Designing a minibinder against an HNH endonuclease from Cyanophyceae

Target sequence: MPMQRERYPDDWDAIALQIKTEAGWKCQECGRECRRSGETLSDFIDRVVTETPSQLLDEIIDKPARFILTVAHLNHIPEDCRRENLKALCSVCHCRYDLKAMARKKRLKREYHGQQRLFDLDN

Starting binder: NREELEELEREIREEYRELKRQAKPLVRELDEARRELRDVRRAAAGGNPEAARRLERRLRRRIREIIREMKRYARRMDELEAEAAEIEAELAQ

Co-folded model of the target and the binder:
Amino acid sequence: MPMQRERYPDDWDAIALQIKTEAGWKCQECGRECRRSGETLSDFIDRVVTETPSQLLDEIIDKPARFILTVAHLNHIPEDCRRENLKALCSVCHCRYDLKAMARKKRLKREYHGQQRLFDLDN
Amino acid sequence: NREELEELEREIREEYRELKRQAKPLVRELDEARRELRDVRRAAAGGNPEAARRLERRLRRRIREIIREMKRYARRMDELEAEAAEIEAELAQ
């Protein structure tokens, strides 16, 4: 699969690091603590264990990738790196945000094509 | 060769899953110890303060030991992630 890294600015890694750092390495949607740049899982647990509920600790062990912070382009245009278009999101919130965008596109297509889909709404 | 690398990757994934299973009881133990500590502190307001302080110290020690064990599992998981990354890089060639 071709990677569209060329659509990102040459300094994207620095931009993303700044956004994550300004967010305090927390998801800006759900508030979960995330692993910092270069932080091992062991060091992450040590940093967060005293303030972390047991349910979240179980998730850290079971699904550690959920605690990696990413930077989302809110309009889904990689070239648009204006600060107001960038949000630090954990992988769960980032995935949920992308899925909402896909569902909105599908709903708009259904409304455009009229009533052919009305009777399937309960399934 | 590729077959050997794929075998190693399967073994790493198996060990990683086993580490997760072995670490989960520690999370439950930690949650229980934390609840007990809160209960001891609440009860100290109306009880024997010296006995409450002894129980609190014992519980804090237990919590530290549980965390130390969790970190041992996490360090092994970190090692396996690094090994898997090396194997994936070789398979991508």
């Amino acid at each position: 699969m071709p990677m569209q890294r060329e659509r990102y600015p040459d300094d994207w890694d620095a931009i993303a690091l700044q956004i994550k750092t300004e967010a305090g390495w927390k998801c800006q949607e759900c508030g979960r603590e995330c692993r910092r740049s270069g932080e091992t899982l062991s060091d992450f647990i040590d940093r967060v264990v005293t303030e972390t509920p047991s349910q979240l600790l179980d998730e850290i062990i079971d699904k550690p990738a959920r605690f990696i912070l990413t930077v989302a382009h809110l309009n889904h245009i990689p070239e648009d790196c204006r600060r107001e278009n960038l949000k630090a999101l954990c992988s769960v919130c980032h995935c949920r945000y992308d899925l909402k965008a896909m569902a909105r596109k599908k709903r708009l297509k259904r409304e455009y094509h009229g009533q052919q889909r009305l009777f399937d709404l309960d399934n | 060769n590729r077959e050997e690398l794929e075998e190693l990757e399967r073994e790493i994934r198996e060990e990683y899953r086993e580490l997760k299973r072995q670490a989960k009881p520690l999370v439950r133990e930690l949650d229980e110890a934390r609840r007990e500590l809160r209960d001891v502190r609440r009860a100290a307001a109306g009880g024997n303060p010296e006995a409450a302080r002894r129980l609190e110290r014992r519980l804090r020690r237990r919590i530290r030991e549980i965390i130390r064990e969790m970190k041992r599992y996490a360090r092994r998981m970190d090692e396996l992630e690094a090994e898997a990354a090396e194997i994936e890089a070789e398979l991508a060639q």

All structures and binding effects here are computed, and only experiments could confirm them.

Mutant 1. Q: The starting binder is our first reference, the design to beat. Its A74, in helix 2, rests against the target's L41 and S42. Could you tell me whether A74E is likely to hurt the interaction?

A: Yes, it is predicted to hurt badly, and no reliable binding arrangement emerges. Glutamate probably brings too much bulk and charge to a close fit beside a hydrophobic leucine.

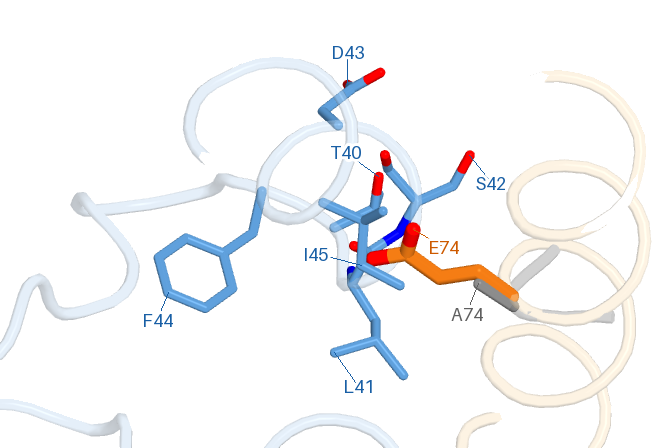
A74E laid onto the reference pose near target residues T40 to I45, with the old side chain gray, the new one orange and the target's residues blue. The close-ups each come from a single predicted structure, whose polar contacts are dashed; the discussion ignores those that don't recur across predictions.

Mutant 2. Q: Binder A52, in helix 2, has no lasting target contact, while A74 meets the target's L41 and S42. A quick check on A52S with A74V: gain, loss or wash?

A: A large predicted loss, with the binder's placement left uncertain. Branched valine may be awkward in this design, but the two substitutions cannot be judged separately.

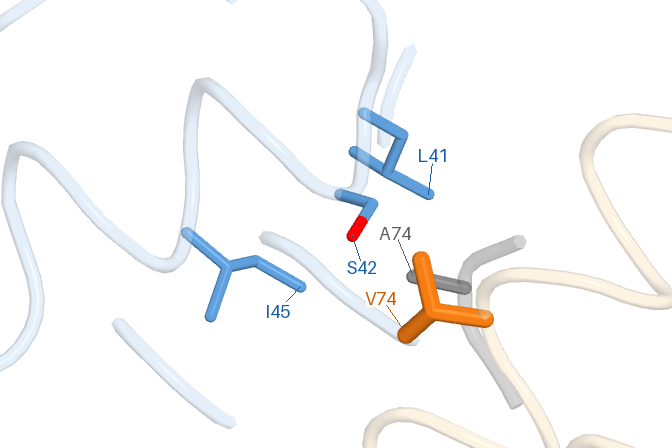
A74V laid onto the reference pose beside the target's L41, S42 and I45.

Mutant 3. Q: Binder E86, in helix 2, makes no regular contact with the target. Is E86A an upgrade when paired with A74V, at the alanine touching target L41 and S42?

A: No, a steep predicted downgrade, again without a trustworthy complex. Suspicion falls on the valine shared with the previous mutant, though neither tests it alone.

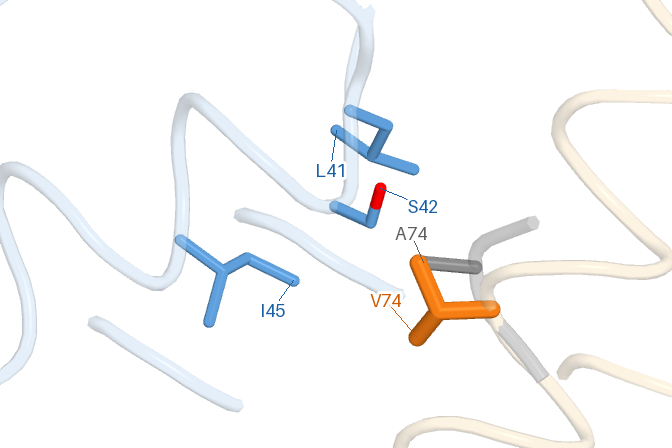
A74V with the target's L41, S42 and I45.

Mutant 4. Q: Binder V27, in helix 1, lies against target S54 and D58. Binder D78, in helix 2, touches target T40 and L41 and hydrogen-bonds to the backbone of L41 and S42. Does V27R with D78V undermine what the reference does well?

A: Yes, severely, in the prediction, and no dependable pose remains. Valine's side chain cannot make aspartate's hydrogen bonds, and arginine may crowd position 27. Either could be responsible.

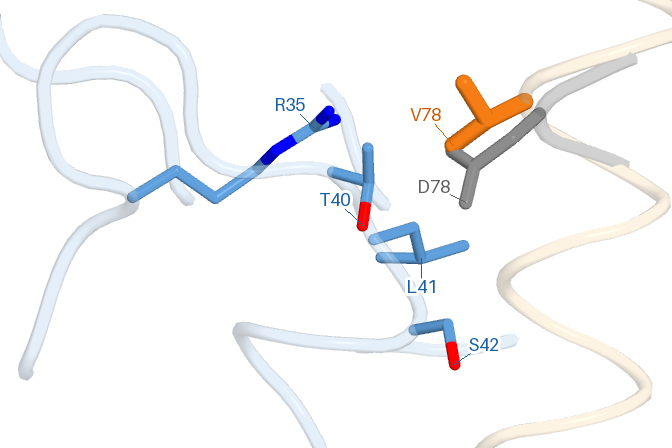
D78V laid onto the reference pose near the target's R35, T40, L41 and S42.

Mutant 5. Q: Binder L55, in helix 2, has no consistent contact with the target. Is the L55A mutant worse at binding than the reference?

A: No, their predicted binding is comparable. Alanine also stays off the target and suits a helix, which may be why the trim matters little. The reference keeps L55.

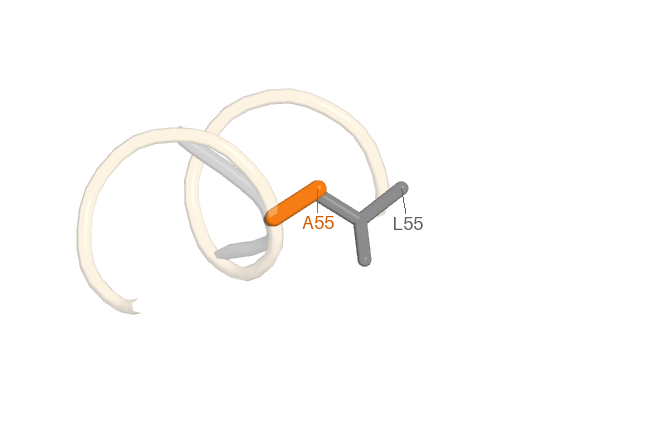
L55A with the old binder laid onto the new pose and no target residue close enough to draw.

Mutant 6. Q: In binder helix 2, R75 grazes target S42, while D78 touches T40 and L41 and bonds to the backbone of L41 and S42. Is R75K with D78R better, worse or the same?

A: Much worse, as modelled, with no credible docking. D78R is the likelier cause, though it is not isolated. Aspartate can accept hydrogen bonds from backbone NH groups where a target helix begins, and arginine's side chain cannot.

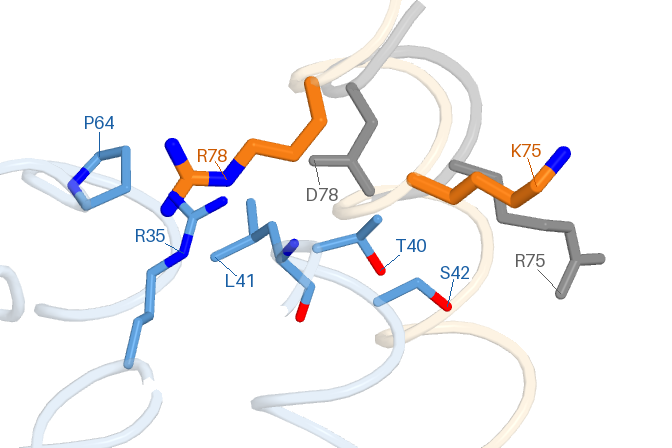
D78R and R75K laid onto the reference pose near the target's R35, T40, L41, S42 and P64.

Mutant 7. Q: Binder E81, in helix 2, only brushes the target's R35 and P64. Would you expect E81Q to hurt the interaction?

A: Yes, predicted binding is worse, and the pose becomes doubtful. Glutamine keeps the shape but drops the charge, so attraction to target R35 may matter more than the light contact suggests.

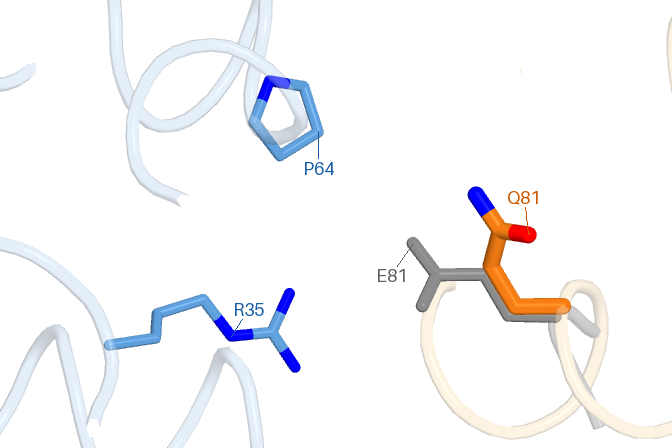
E81Q with the target's R35 and P64.

Mutant 8. Q: Binder K24, in helix 1, forms a salt bridge with target D58, and binder I67, in helix 2, leans on target V49. K24M with I67Q: gain, loss or wash?

A: A heavy computed loss, with no convincing complex. Methionine cannot form the salt bridge, and glutamine is a polar partner for a hydrophobic valine. How much each costs is unknown.

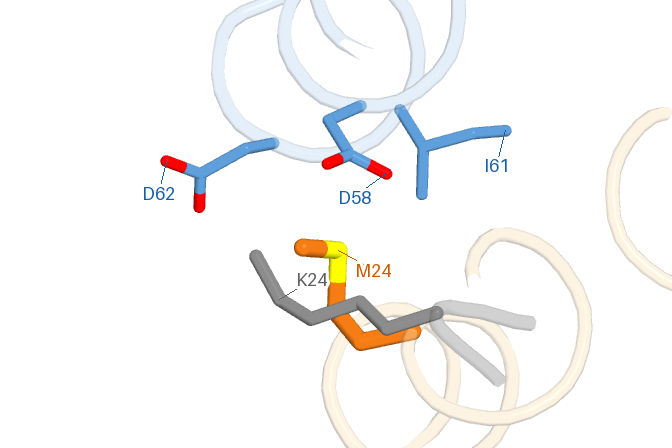
K24M with the target's D58, I61 and D62.

Mutant 9. Q: Binder L8 and L19 are both in helix 1, and neither holds a contact with the target. Is L8R with L19A an upgrade?

A: Yes, a large predicted upgrade, and this becomes the reference. Neither new residue engages the target, though binder K71 gains a backbone hydrogen bond to target S42. The contacts do little to explain so large a gain. The helices may settle differently, and neither substitution can take the credit alone.

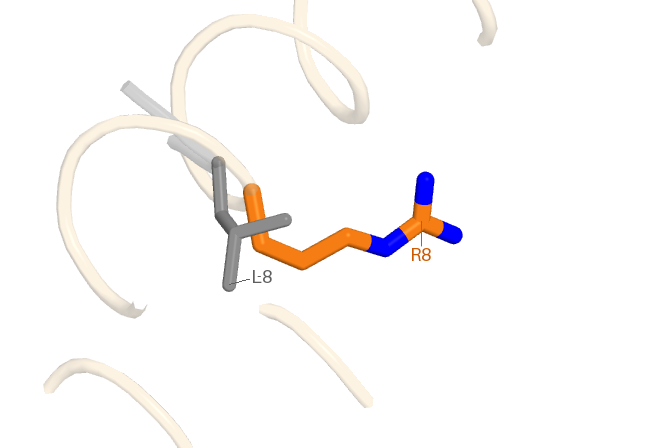
L8R, with no target residue close enough to draw.

Mutant 10. Q: Binder A74 still sits against target L41 and S42. Does A74F undermine the new reference?

A: Yes, predicted binding falls sharply. Phenylalanine keeps those neighbors and reaches target I45 and I61. Binder K24 adds contact with I61 and D62, and binder E81 forms a salt bridge with R35, but K71 loses its bond to S42. The ring may wedge the surfaces out of their preferred alignment, so more contact need not mean a better fit.

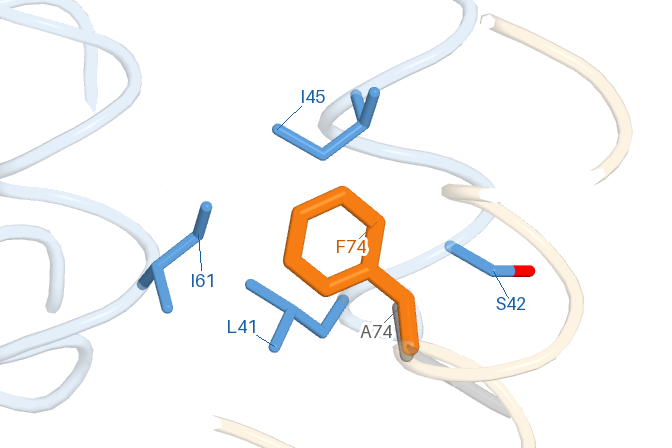
A74F with the target's L41, S42, I45 and I61.

Mutant 11. Q: Binder K20, in helix 1, touches target D62 and hydrogen-bonds to its backbone, while binder R75 skims target S42. Does K20E with R75H bind worse than the reference?

A: Yes, far worse in the prediction, and the binder has no reliable placement. Glutamate removes a hydrogen-bond donor and puts negative charge beside acidic D62. That is a plausible cause, although R75H may contribute.

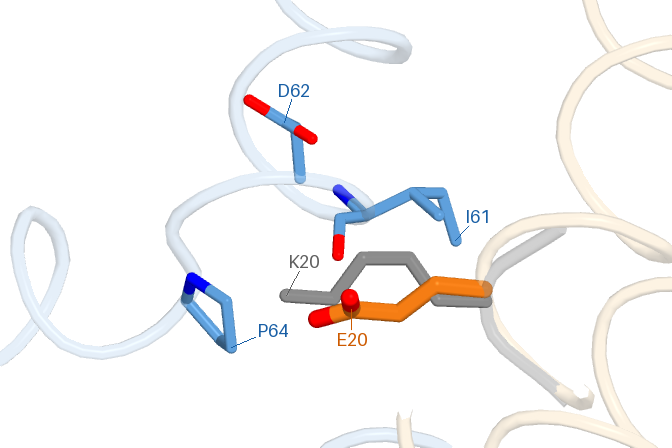
K20E laid onto the reference pose near the target's I61, D62 and P64.

Mutant 12. Q: Binder D31, in helix 1, rests on target S54 and hydrogen-bonds to it. Can you tell me whether D31G is better, worse or the same?

A: Better, by prediction, and it becomes the reference. Glycine gives up the hydrogen bond and only just reaches S54. The contacts do not explain the gain, but they suggest that this bond is dispensable.

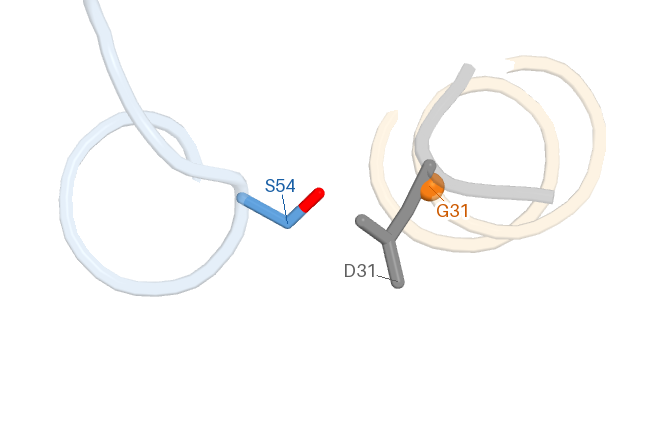
D31G with the target's S54.

Mutant 13. Q: Binder E65, in helix 2, has no persistent target contact. Is E65R likely to hurt the interaction?

A: No, predicted binding stays about the same. Arginine finds no partner on the target either, so the reversed charge probably falls outside the interface. The reference keeps E65.

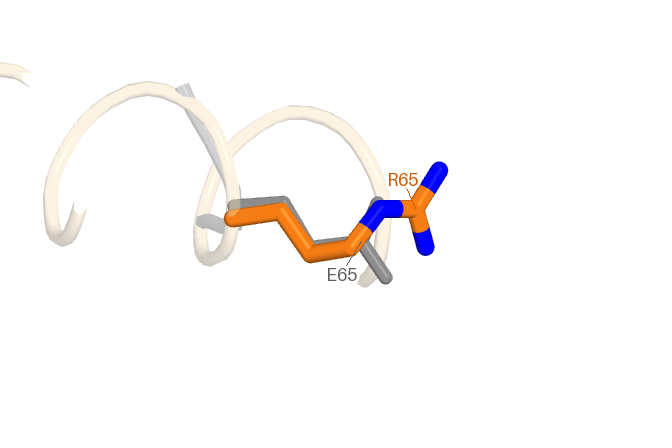
E65R, with no target residue near enough to show.

Mutant 14. Q: Binder A74 touches target L41 and S42, and this time A74V comes alone. Gain, loss or wash?

A: A predicted loss. Valine adds contact with target I45, but helix 1 of the binder pays: A23 leaves target I61, V27 leaves S54, and K24 loses its salt bridge with D58. New contacts from binder K20, K24 and R34, to target I61, D62 and T52 respectively, apparently do not compensate. In this reference, the extra bulk seems to shift the binder.

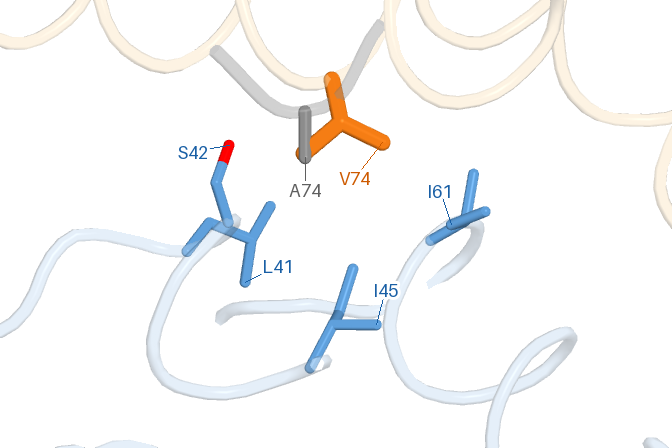
A74V with the target's L41, S42, I45 and I61.

Mutant 15. Q: Binder K71, in helix 2, lies against target D46, forms a salt bridge with it and makes a backbone hydrogen bond to S42. Is K71I an upgrade?

A: Yes, a predicted upgrade, and it is carried forward. Isoleucine stays against D46 but has neither polar link, and binder R75 loses touch with S42. Meanwhile, binder D78 gains hydrogen bonds to target T40 and S42. The shorter, hydrophobic side chain may let helix 2 seat D78 better, outweighing a salt bridge that water would compete for.

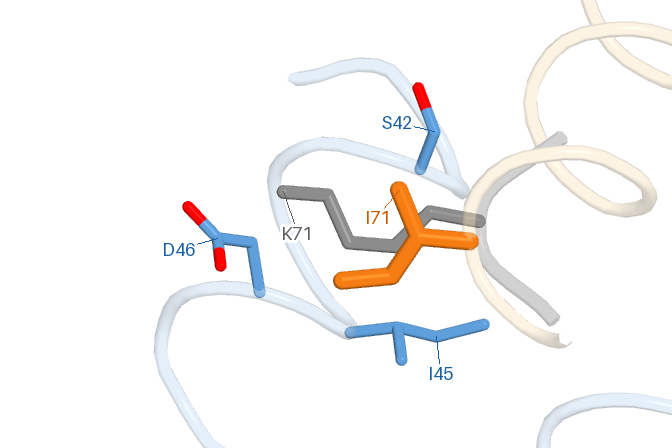
K71I with the target's S42, I45 and D46.

Mutant 16. Q: Binder G31 makes only glancing contact with target S54. Does G31D, restoring the original residue, undermine the reference?

A: No, it keeps pace in predicted binding. Aspartate regains its contact and hydrogen bond with S54 for no clear benefit. Glycine's earlier edge is not evident with I71 present, so the preference seems to depend on context. G31 stays.

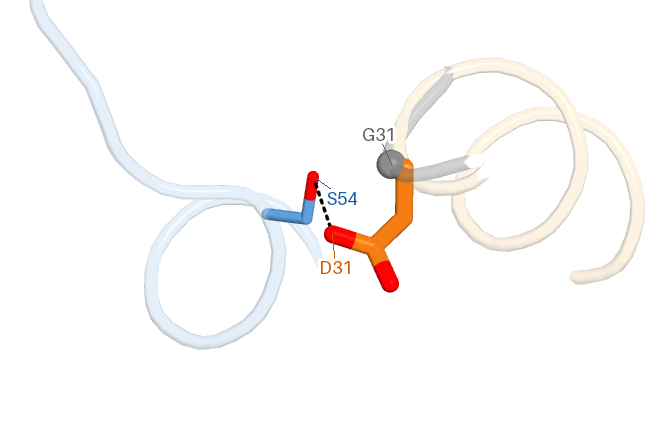
G31D with the target's S54.

Mutant 17. Q: Binder D78 now hydrogen-bonds to target T40 and S42 and to the backbone of L41 and S42, while nestling against T40 and L41. Is the D78I mutant worse at binding?

A: Yes, predicted binding is far worse, and no trustworthy pose is found. This substitution isolates position 78. Isoleucine, like valine and arginine earlier, lacks a side-chain hydrogen-bond acceptor, which is probably what this site needs.

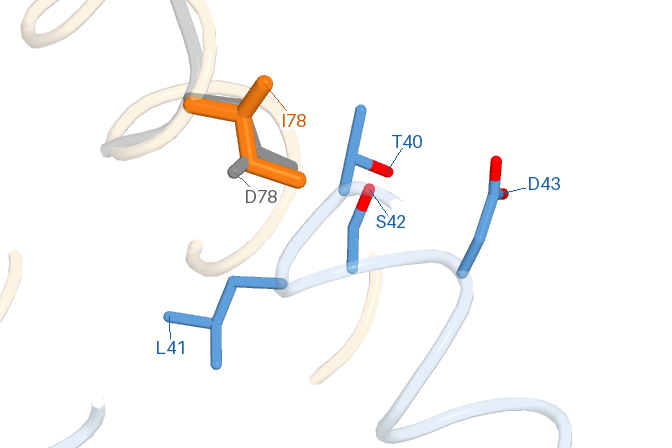
D78I laid onto the reference pose near the target's T40, L41, S42 and D43.

Mutant 18. Q: Binder A74 meets target L41 and S42, while E88, further along helix 2, has no regular target contact. Is A74V with E88M better, worse or the same?

A: About the same, as computed, so the reference stands. M88 stays off the target, and V74 extends to target I45 and I61. Binder M70 gains contact with I61, I71 with I45 and K24 with D62, while M77 loses L41. These changes may roughly cancel.

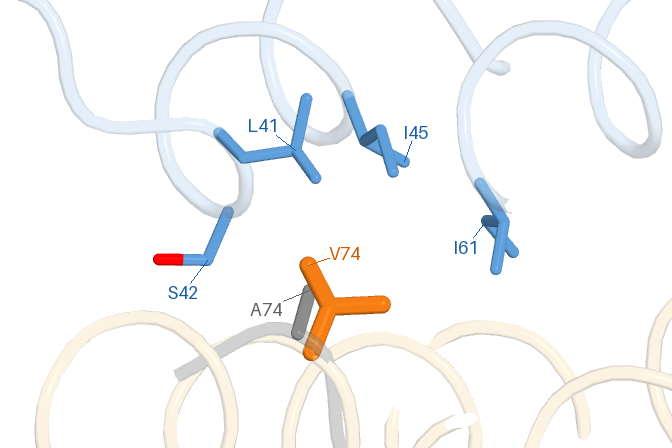
A74V, from the double mutant, with the target's L41, S42, I45 and I61.

Mutant 19. Q: With I71 in the reference and binder A74 against target L41 and S42, is A74V alone likely to hurt the interaction?

A: No, predicted binding is about level, and A74 stays. Valine again adds target I45 and I61, with binder M70 meeting I61 and I71 meeting I45, while K20 loses its close fit against D62 and M77 leaves L41. E88M therefore seems to have mattered little. Only K71I separates this from mutant 14, suggesting that isoleucine helps accommodate the valine.

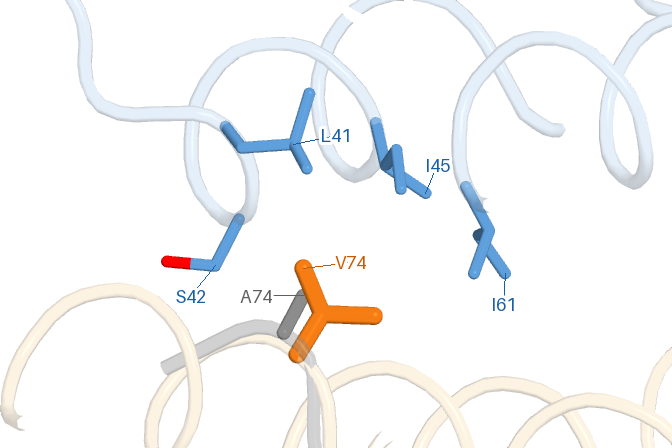
A74V with the target's L41, S42, I45 and I61.

The best design overall is mutant 15, which carries L8R, L19A, D31G and K71I. Its modelled interface is confident, and its predicted binding is far better than that of the start.

Final binder: NREELEEREREIREEYREAKRQAKPLVRELGEARRELRDVRRAAAGGNPEAARRLERRLRRRIREIIREMIRYARRMDELEAEAAEIEAELAQ

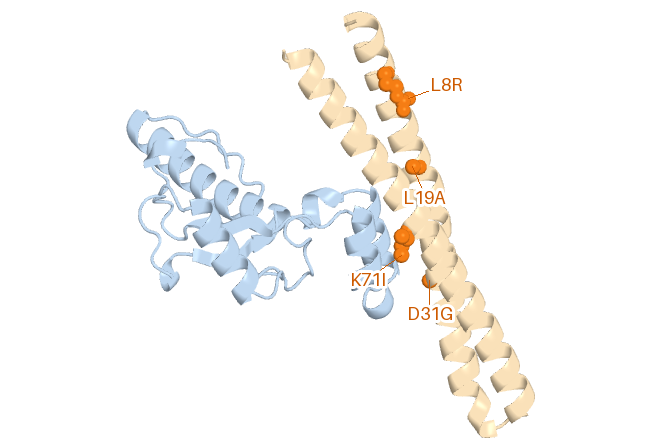
The whole final complex, with the target pale blue, the binder pale orange and the side chains that differ from the start as orange spheres.

What does this target want from a binder? On helix 2, the predictions favor aspartate at 78, hydrogen-bonding to the target's T40, L41 and S42, and a small alanine at 74. They prefer isoleucine to lysine at 71, opposite target D46, and glutamate to glutamine at 81, near target R35. Hydrophobic binder residues I67 and M77 cover target V49 and L41.

On helix 1, the favored design offers lysines at 20 and 24 to the target's acidic D58 and D62, compact A23 and V27 to the stretch from S54 to I61, and R34 to the backbone of V49 and T52. Support for these is less direct, since none is changed alone. Position 31 needs no hydrogen bond to target S54. R8 and A19 are worth keeping as a pair, despite lying off the interface.

The predictions argue against replacing D78 with a hydrophobic or positive residue, against glutamate or phenylalanine at 74, and, more tentatively, against removing the positive charges that face the target's aspartates from helix 1. Valine at 74 at best breaks even, and does so only alongside I71.